Interviewer: The target here is a PadR family transcriptional regulator, possibly one domain of it, and the binder is a nanobody. The surface it covers joins a helical stretch to neighboring strands and loops.
Target sequence: MKVTHSLALVALAMIQMNQEGDGYIWGYQLTKRSGVRSGVLYPQLDRMLAEGWLEDHWEERAADQKRPARRYYTLTDEGRIELGAVAHRVNTEPRFASMKGVFA
Starting nanobody: QVQLVESGGGLVQPGGSLRLSCAASGSTPNYLSRGWYRQAPGKQRELVAHINSYGRARYADSVKGRFTISRDNAKNTVYLQMNSLKPEDTAVYYCNERYRHPGAPYEDGDYIEDSWGQGTQVTVSS

Backbone model:
């Protein structure tokens, strides 16, 4: 998978989110953490699903829940390896120099 | 908007096999995943297997190694091959499709909806 600017931003956000919490990655939080808008984010997530980097999951609906269930994601073992490789390229390639402070 | 038509249920002896089919008709542009849930009497409906639009499958722990989900995109059909069947597999099996909710706001996450088939009875008994 090519490491585009948007993929790099999403990957860094995912790594942070995976380290900070229960490992559940929500698309809404990714838009905020990465700065990547939904119209670009969700195609990137679809590619990660296709590559086997993510698994998708759904909220359980309570019997009285009015809102629809939401999809969330978890990293696979392959995904952790591949996102680590993306992060390494971000840290070493000059074209990503502006990103190093985004997730701090 | 999509209709799901199940087939392949029936009565089988323990250790036997069945193959369920679920043909989808109509169009679902927001399609995410398709598969099978089951519900035994007095129990909650539970996931059996799902395969997403990219071909990755998921299985309940209780069926891993015995059941295999597959799909035929040309026929718009998913299959559940059930081997080494046990009495505890007795249930109504429901085909399910999950798709992104049309008009859901992008800001509030990835809302989904479900479509369900009518269900097909699988009975494992001597």
């Amino acid at each position: 998978m090519k490491v585009t600017h948007s993929l790099a931003l999403v990957a860094l956000a995912m790594i942070q989110m995976n380290q900070e919490g229960d490992g559940y990655i929500w698309g809404y939080q990714l838009t905020k953490r990465s700065g990547v808008r939904s119209g670009v984010l969700y195609p990137q997530l679809d590619r990660m699903l296709a590559e086997g980097w993510l698994e998708d999951h759904w909220e359980e609906r309570a019997a009285d829940q009015k809102r629809p269930a939401r999809r969330y994601y978890t990293l696979t073992d392959e995904g952790r390896i591949e996102l680590g490789a993306v992060a390494h390229r971000v840290n070493t390639e000059p074209r990503f120099a502006s990103m190093k402070g985004v997730f701090a | 908007q999509v209709q799901l038509v199940e087939s392949g249920g029936g009565l089988v002896q323990p250790g036997g096999s069945l193959r369920l089919s679920c043909a989808a008709s109509g169009s679902t542009p927001n399609y995410l995943s398709r598969g099978w849930y089951r519900q035994a009497p007095g129990k909650q409906r539970e996931l059996v297997a799902h395969i997403n639009s990219y071909g990755r499958a998921r299985y309940a722990d209780s069926v891993k190694g015995r059941f295999t989900i597959s799909r035929d995109n040309a026929k718009n059909t998913v299959y559940l091959q059930m081997n080494s069947l046990k009495p505890e597999d007795t249930a109504v099996y429901y085909c399910n499709e999950r798709y992104r909710h049309p008009g859901a706001p992008y800001e509030d996450g990835d809302y989904i909806e479900d479509s369900w088939g009518q269900g097909t009875q699988v009975t494992v008994s001597s």
What does that surface offer a binder?

Designer: Three kinds of chemistry. On the strands, the target's Trp58 gives a broad aromatic face, close to the acidic Asp56. Beside it run Ala69, Arg70 and Arg71, with Pro68 at the edge, so there is positive charge next to greasy surface. On the helices, Tyr42, Leu49 and Ala50 offer mostly nonpolar contact. The starting nanobody meets these mainly with its CDR3, helped by CDR1 and CDR2. Its Asp110 pairs with the target's Arg71, its Ile112 lies along the strand at Ala69, and its Tyr54 covers Leu49 and Ala50. Binder residues are numbered straight along the chain, not by an antibody scheme. All of this is computed: structures and effects alike come from prediction, and no experiment has confirmed them.

Interviewer: The first step pairs two CDR3 substitutions, Arg98 to Lys and His101 to Tyr. Should the pair be considered a gain-of-binding variant?

Designer: Yes, it is predicted to gain binding, and both substitutions carry forward into the baseline. Lys98 stays against the target's Trp58, as Arg98 did. His101 has no steady partner, whereas Tyr101 rests on the target's Pro68. An aromatic ring against a proline is a plausible source of the gain, but the two changes arrive together, so neither can claim it.

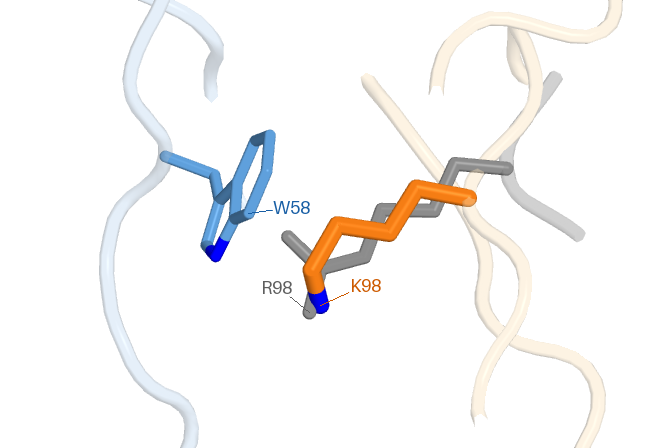
Arg98 to Lys in CDR3, with the old side chain in gray, the new one in orange and the target's Trp58 in blue. Only one of the repeated predictions is pictured each time, with dashes for its possible hydrogen bonds; a bond that most other predictions lack is treated as absent in the text.

Interviewer: Next is Ile112 to Val, in the part of CDR3 that runs beside the target's strand. I'm tempted to drop it from the panel. Would that mean missing a better binder?

Designer: No, it is predicted to bind about the same, so the baseline keeps Ile112. Both residues touch the target's Trp58 and share a backbone-to-backbone hydrogen bond with Ala69; only Ile112's contact with Arg71 goes. Valine is just slightly smaller and equally nonpolar, which probably explains why so little changes.

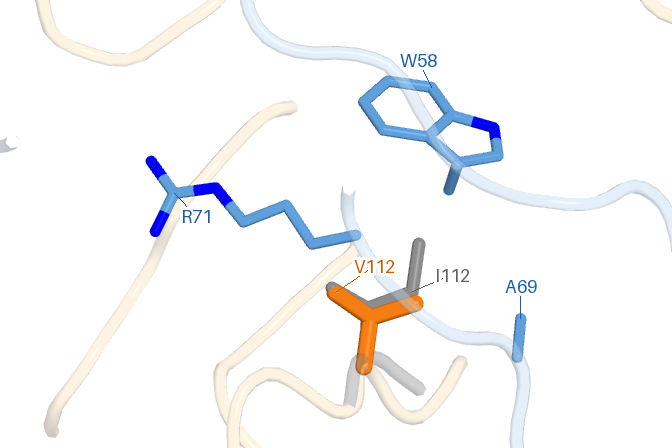
Ile112 to Val, shown with the target's Trp58, Ala69 and Arg71.

Interviewer: Now Lys98 to Phe, facing the target's Trp58. Does it undermine what the baseline already does well against the target?

Designer: Yes, it undermines it badly, by prediction, and Lys98 stays. The lysine lies against Trp58, but the model cannot place Phe98 with any confidence, so there are no new contacts to read. Phenylalanine lacks lysine's positive charge and long flexible chain, and I infer that this spot needs one or both, even with an aromatic partner opposite.

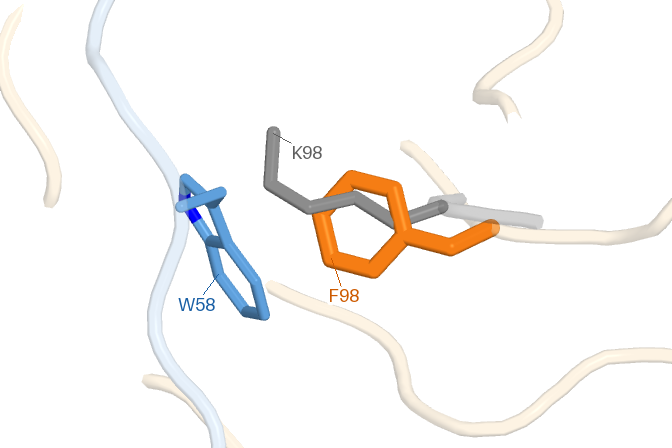
Lys98 to Phe, with the variant laid onto the earlier design's pose near the target's Trp58.

Interviewer: For the Tyr111 to Leu variant, also in CDR3, indicate the direction of any change in binding to the target.

Designer: Upward: binding is predicted to improve, and Leu111 joins the baseline. Leu111 touches the same target residues as Tyr111, Pro68 and Arg70. Around it, the binder's Asp108 gains a salt bridge with Arg70, while Asp110 leaves Arg71 and Tyr73 for Gly27 and the backbone of Tyr28. Since this substitution is made alone, the gain belongs to it. A compact, nonpolar leucine probably suits the proline, though the reshuffled contacts don't settle the matter.

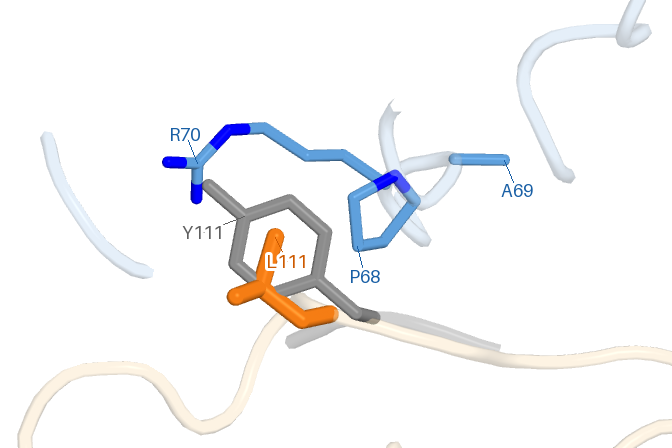
Tyr111 to Leu, shown with the target's Pro68, Ala69 and Arg70.

Interviewer: The next step combines Gly109 to Tyr with Ile112 to Val. Should this pair be considered a gain-of-binding variant?

Designer: Yes, it is predicted to gain binding, and both substitutions enter the baseline. Gly109 has almost no contact with the target's Tyr42; Tyr109 lies against it. Val112 keeps the backbone bond with Ala69 and now touches Arg71. Asp110 returns to its salt bridge with Arg71 and its hydrogen bond to Tyr73, while Arg100 gives up a salt bridge with Asp46. Valine alone was neutral on an earlier baseline, so the new aromatic contact is the likelier contributor, though Tyr109 is not tested alone.

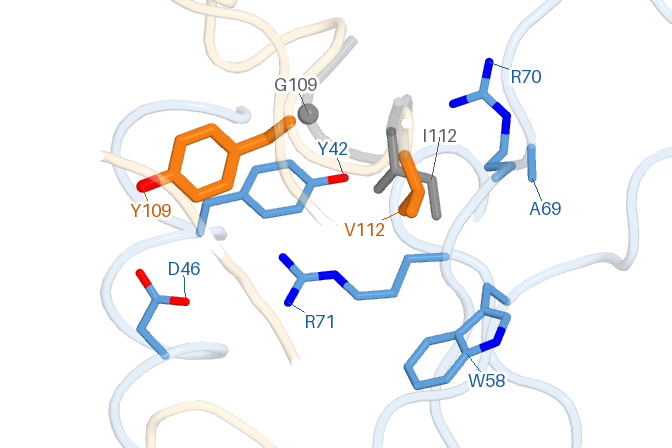
Gly109 to Tyr and Ile112 to Val, shown with the target's Tyr42, Asp46, Trp58, Ala69, Arg70 and Arg71.

Interviewer: Moving to CDR2, there is Tyr54 to Leu, over the target's helix. I'm tempted to drop it from the panel. Would that mean missing a better binder?

Designer: No, drop it; binding is predicted to decline, and Tyr54 stays. The listed contacts don't explain the loss, because both side chains touch the target's Leu49 and Ala50. My inference is that leucine, smaller and without a ring, covers that nonpolar patch less fully.

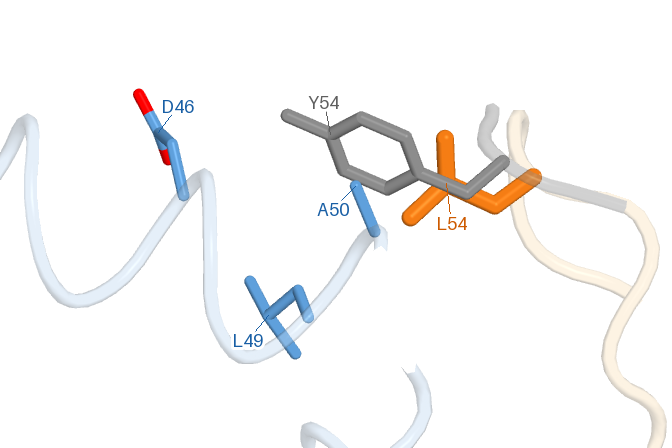
Tyr54 to Leu, shown with the target's Asp46, Leu49 and Ala50.

Interviewer: This step returns Lys98 to Arg and changes Leu111 to Glu. Does the pair undermine what the baseline already does well against the target?

Designer: Yes, the predicted loss is large, so Lys98 and Leu111 remain. Arg98 still lies on the target's Trp58. Glu111 still touches Pro68 and even gains a salt bridge with Arg70. Elsewhere, the framework residue Tyr37 loses its contacts with Glu60, and Val112 loses Arg71. A charged side chain against a proline may cost more than the new salt bridge returns, but the pair doesn't separate the two changes.

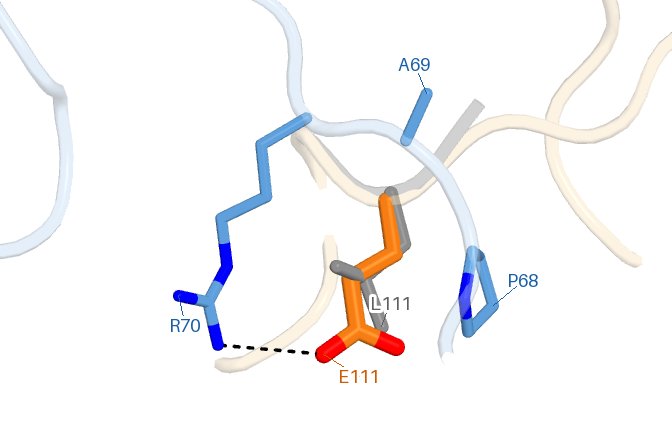
Leu111 to Glu, from the pair with Lys98 to Arg, shown with the target's Pro68, Ala69 and Arg70.

Interviewer: Here Leu111 to Glu comes with a different partner, Asp114 to Leu. For this variant, indicate the direction of any change in binding to the target.

Designer: Downward: binding is predicted to deteriorate sharply, and the baseline is unchanged. Glu111 again keeps Pro68 and gains the salt bridge with Arg70. Asp114 has only a marginal contact with the target's Arg61, and Leu114 has none; the neighboring Glu113 also loses its salt bridge with Arg61. Glu111 is common to both of these poor pairs, which makes its charge the likelier problem, without proving it.

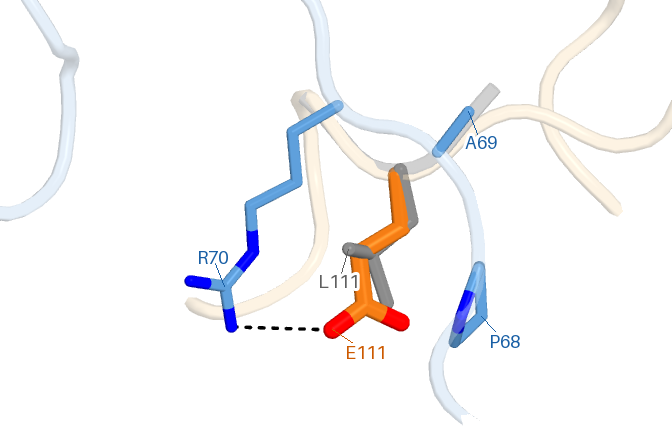
Leu111 to Glu, from the pair with Asp114 to Leu, shown with the target's Pro68, Ala69 and Arg70.

Interviewer: Now Ser33 to Asp in CDR1, together with Tyr106 to Phe in CDR3. Should this be considered a gain-of-binding variant?

Designer: No, it is predicted to lose binding, so both original residues stay. Ser33 rests on the target's Trp58. Asp33 does too, but it also sits near Asp56, where two negative charges should repel. Tyr106 touches Ser38, Gly39, Tyr42 and Pro43 on the target, and Phe106 reaches none of them. The like charges are a reasonable suspect, though the pair can't assign blame.

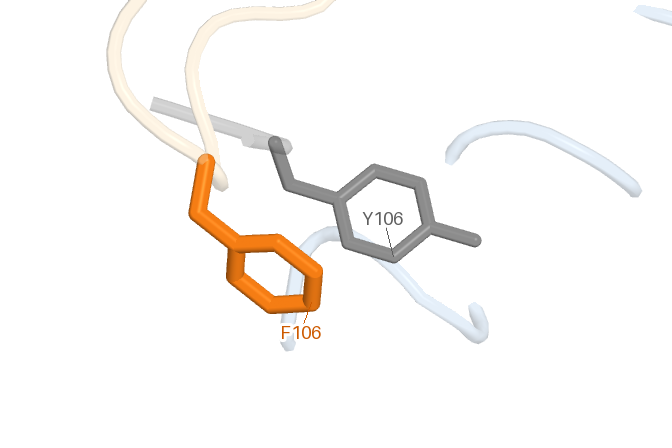
Tyr106 to Phe, with the old binder laid onto the new pose and no target residue close enough to draw.

Interviewer: The next pair is Lys98 to Arg and Tyr109 to Glu. I'm tempted to drop it from the panel. Would that mean missing a better binder?

Designer: No, drop it; binding is predicted to fall far below the baseline, which stands. Arg98 keeps Trp58, and Glu109 still touches the target's Tyr42. Leu32 gains contacts with Trp58 and Arg71, but Ser33 loses Trp58 and Tyr37 loses Glu60. A charged, non-aromatic glutamate is probably a poor stand-in for tyrosine beside Tyr42, although the arginine is changed at the same time.

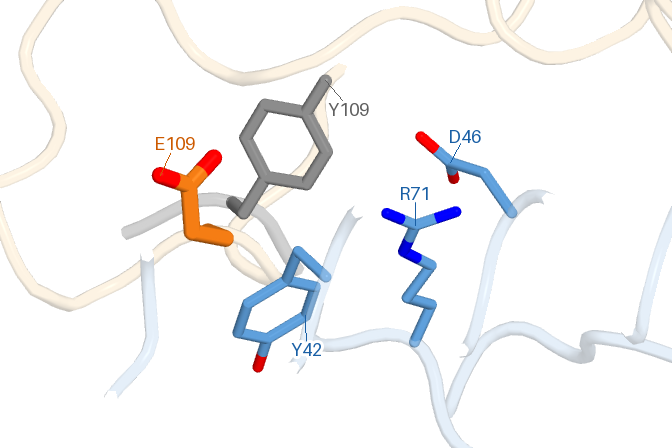
Tyr109 to Glu, shown with the target's Tyr42, Asp46 and Arg71.

Interviewer: Ser33 to Asp appears again, now with Tyr54 to Phe. Does this pair undermine what the baseline already does well against the target?

Designer: Yes, it is predicted to weaken binding, and neither substitution is kept. Phe54 holds Leu49 and Ala50 and adds the target's Asp46, while Asp33 still lies on Trp58. Tyr37 loses Glu60. The direct contacts look intact, so they don't explain the decline. Added negative charge near the target's Asp56 is one possible reason; the loss of tyrosine's hydroxyl can't be excluded.

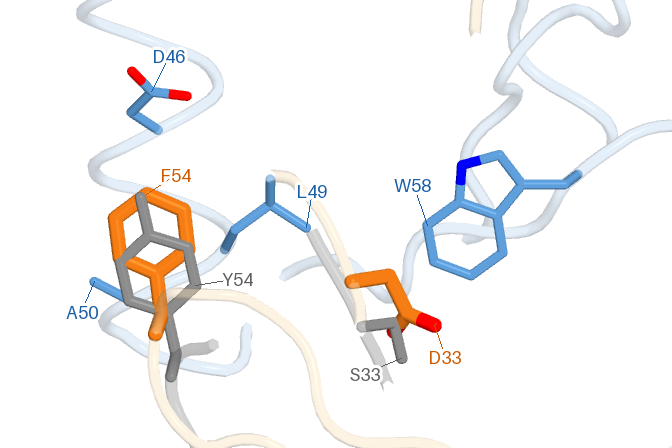
Ser33 to Asp and Tyr54 to Phe, shown with the target's Asp46, Leu49, Ala50 and Trp58.

Interviewer: For the variant with Lys98 to Met and Tyr109 to Ser, indicate the direction of any change in binding to the target.

Designer: Downward: binding is predicted to deteriorate, and the baseline holds. Met98 still covers Trp58. Ser109 still touches Tyr42, and its backbone gains a hydrogen bond to the target's Arg71. Even so, serine offers Tyr42 much less surface than tyrosine does, which may account for part of the loss. Methionine also removes a positive charge, so the blame stays shared.

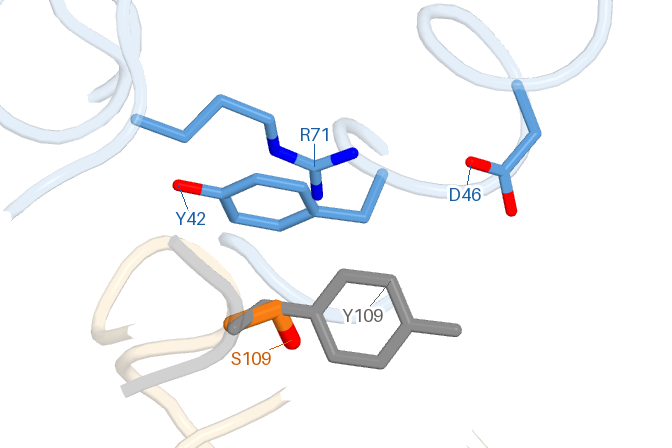
Tyr109 to Ser, shown with the target's Tyr42, Asp46 and Arg71.

Interviewer: Next, Tyr54 to Ser in CDR2 with Asp110 to Ile in CDR3. Should this be considered a gain-of-binding variant?

Designer: No, it is predicted to lose a great deal of binding, so Tyr54 and Asp110 stay. Tyr54 covers Leu49 and Ala50. Asp110 has a salt bridge with the target's Arg71 and hydrogen bonds to Tyr42 and Tyr73. Neither replacement can be placed reliably, so its contacts are unknown. Isoleucine puts a purely greasy side chain among polar partners, a likely mismatch, but the step doesn't isolate it.

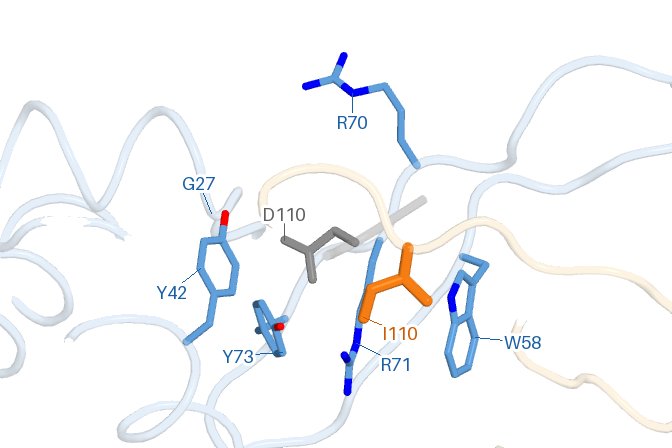
Asp110 to Ile, shown with the target's Gly27, Tyr42, Trp58, Arg70, Arg71 and Tyr73.

Interviewer: Tyr106 to Arg comes alone. I'm tempted to drop it from the panel. Would that mean missing a better binder?

Designer: No, it is predicted to bind about the same, and the baseline keeps Tyr106. That is instructive, because Arg106 loses every contact Tyr106 has with Ser38, Gly39, Tyr42 and Pro43. Small gains elsewhere, such as Tyr101 on Pro68 and Leu111 on Arg70, may compensate. By inference, the tyrosine's contacts are worth little overall.

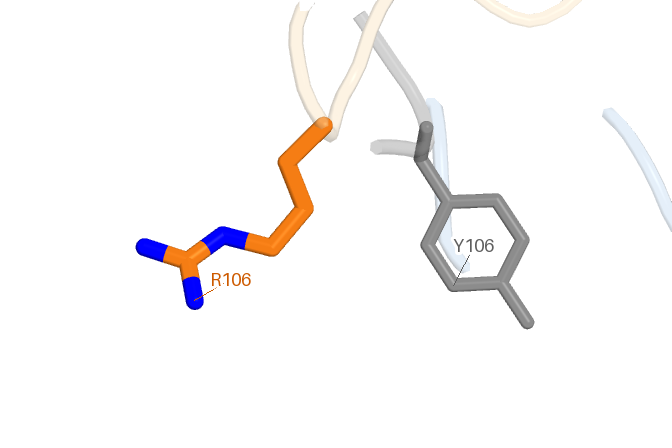
Tyr106 to Arg, with the old binder laid onto the new pose and no target residue close enough to draw.

Interviewer: This step takes Tyr109 to Phe and Val112 to His. Does it undermine what the baseline already does well against the target?

Designer: Yes, binding is predicted to weaken, and both residues stay as they are. The contacts don't show why. Phe109 still rests on Tyr42. His112 keeps the backbone bond with Ala69, adds a side-chain hydrogen bond to that residue's backbone, and touches Trp58 and Arg70. On the other side, His50 loses Trp58 and Tyr37 loses Glu60. Histidine is bulkier and more polar than valine, which may not suit this strand, but phenylalanine could share the fault.

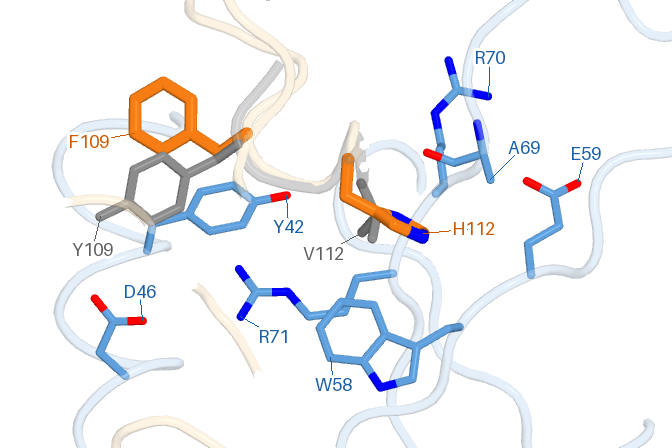
Tyr109 to Phe and Val112 to His, shown with the target's Tyr42, Asp46, Trp58, Glu59, Ala69, Arg70 and Arg71.

Interviewer: And for the variant with Asp110 to Gln and Glu113 to Met, indicate the direction of any change in binding to the target.

Designer: No directional change is predicted, so the baseline stands. That is surprising on paper: Asp110 loses its salt bridge with Arg71, and Glu113 loses the one with Arg61. Gln110 does keep the backbone-to-backbone hydrogen bond with Arg71 and touches Tyr28. Perhaps a polar side chain with that backbone bond is enough here.

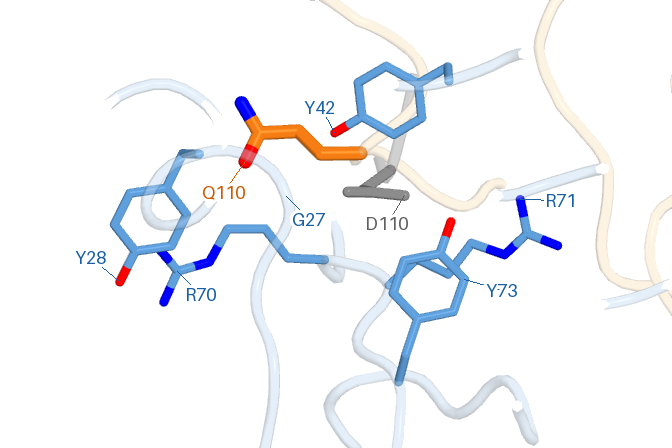
Asp110 to Gln, shown with the target's Gly27, Tyr28, Tyr42, Arg70, Arg71 and Tyr73.

Interviewer: Which design stands at the end?

Designer: The one reached when Gly109 to Tyr and Ile112 to Val join Lys98, Tyr101 and Leu111. It is predicted to be far better than the start, with moderate confidence in its interface.
Best design: QVQLVESGGGLVQPGGSLRLSCAASGSTPNYLSRGWYRQAPGKQRELVAHINSYGRARYADSVKGRFTISRDNAKNTVYLQMNSLKPEDTAVYYCNEKYRYPGAPYEDYDLVEDSWGQGTQVTVSS

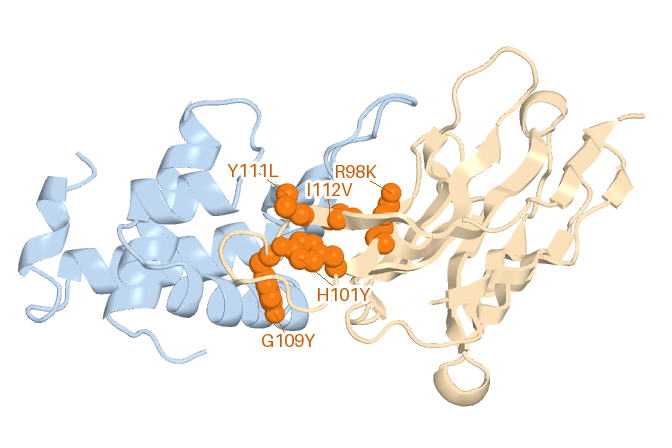
The whole complex, with the target in pale blue, the binder in pale orange and the side chains that differ from the start as orange spheres.

Interviewer: So what does this target want from a binder?

Designer: The predictions favor a long, positively charged side chain at 98, against the target's Trp58. Lysine is the safe choice, phenylalanine alone is costly, and arginine's merit relative to lysine is never isolated. At 111 they favor compact, nonpolar leucine by Pro68; glutamate appears only in much weaker pairs, despite its salt bridge. Tyrosine suits 54, over Leu49 and Ala50, and leucine alone is weaker there. Tyrosine also looks best at 109, beside Tyr42, since glutamate, serine and phenylalanine all sit in weaker pairs, though none is tested alone.

At 112, valine and isoleucine look interchangeable along the strand, while histidine is doubtful. Position 110 seems to want something polar: glutamine passes in a neutral pair, and isoleucine falls in a very poor one. Position 106 is tolerant, at least of arginine. Avoid adding negative charge at 33, near the target's Asp56, as both pairs containing it decline. The broader lesson is that a new salt bridge doesn't guarantee a better binder, and a lost one doesn't always mean a worse one.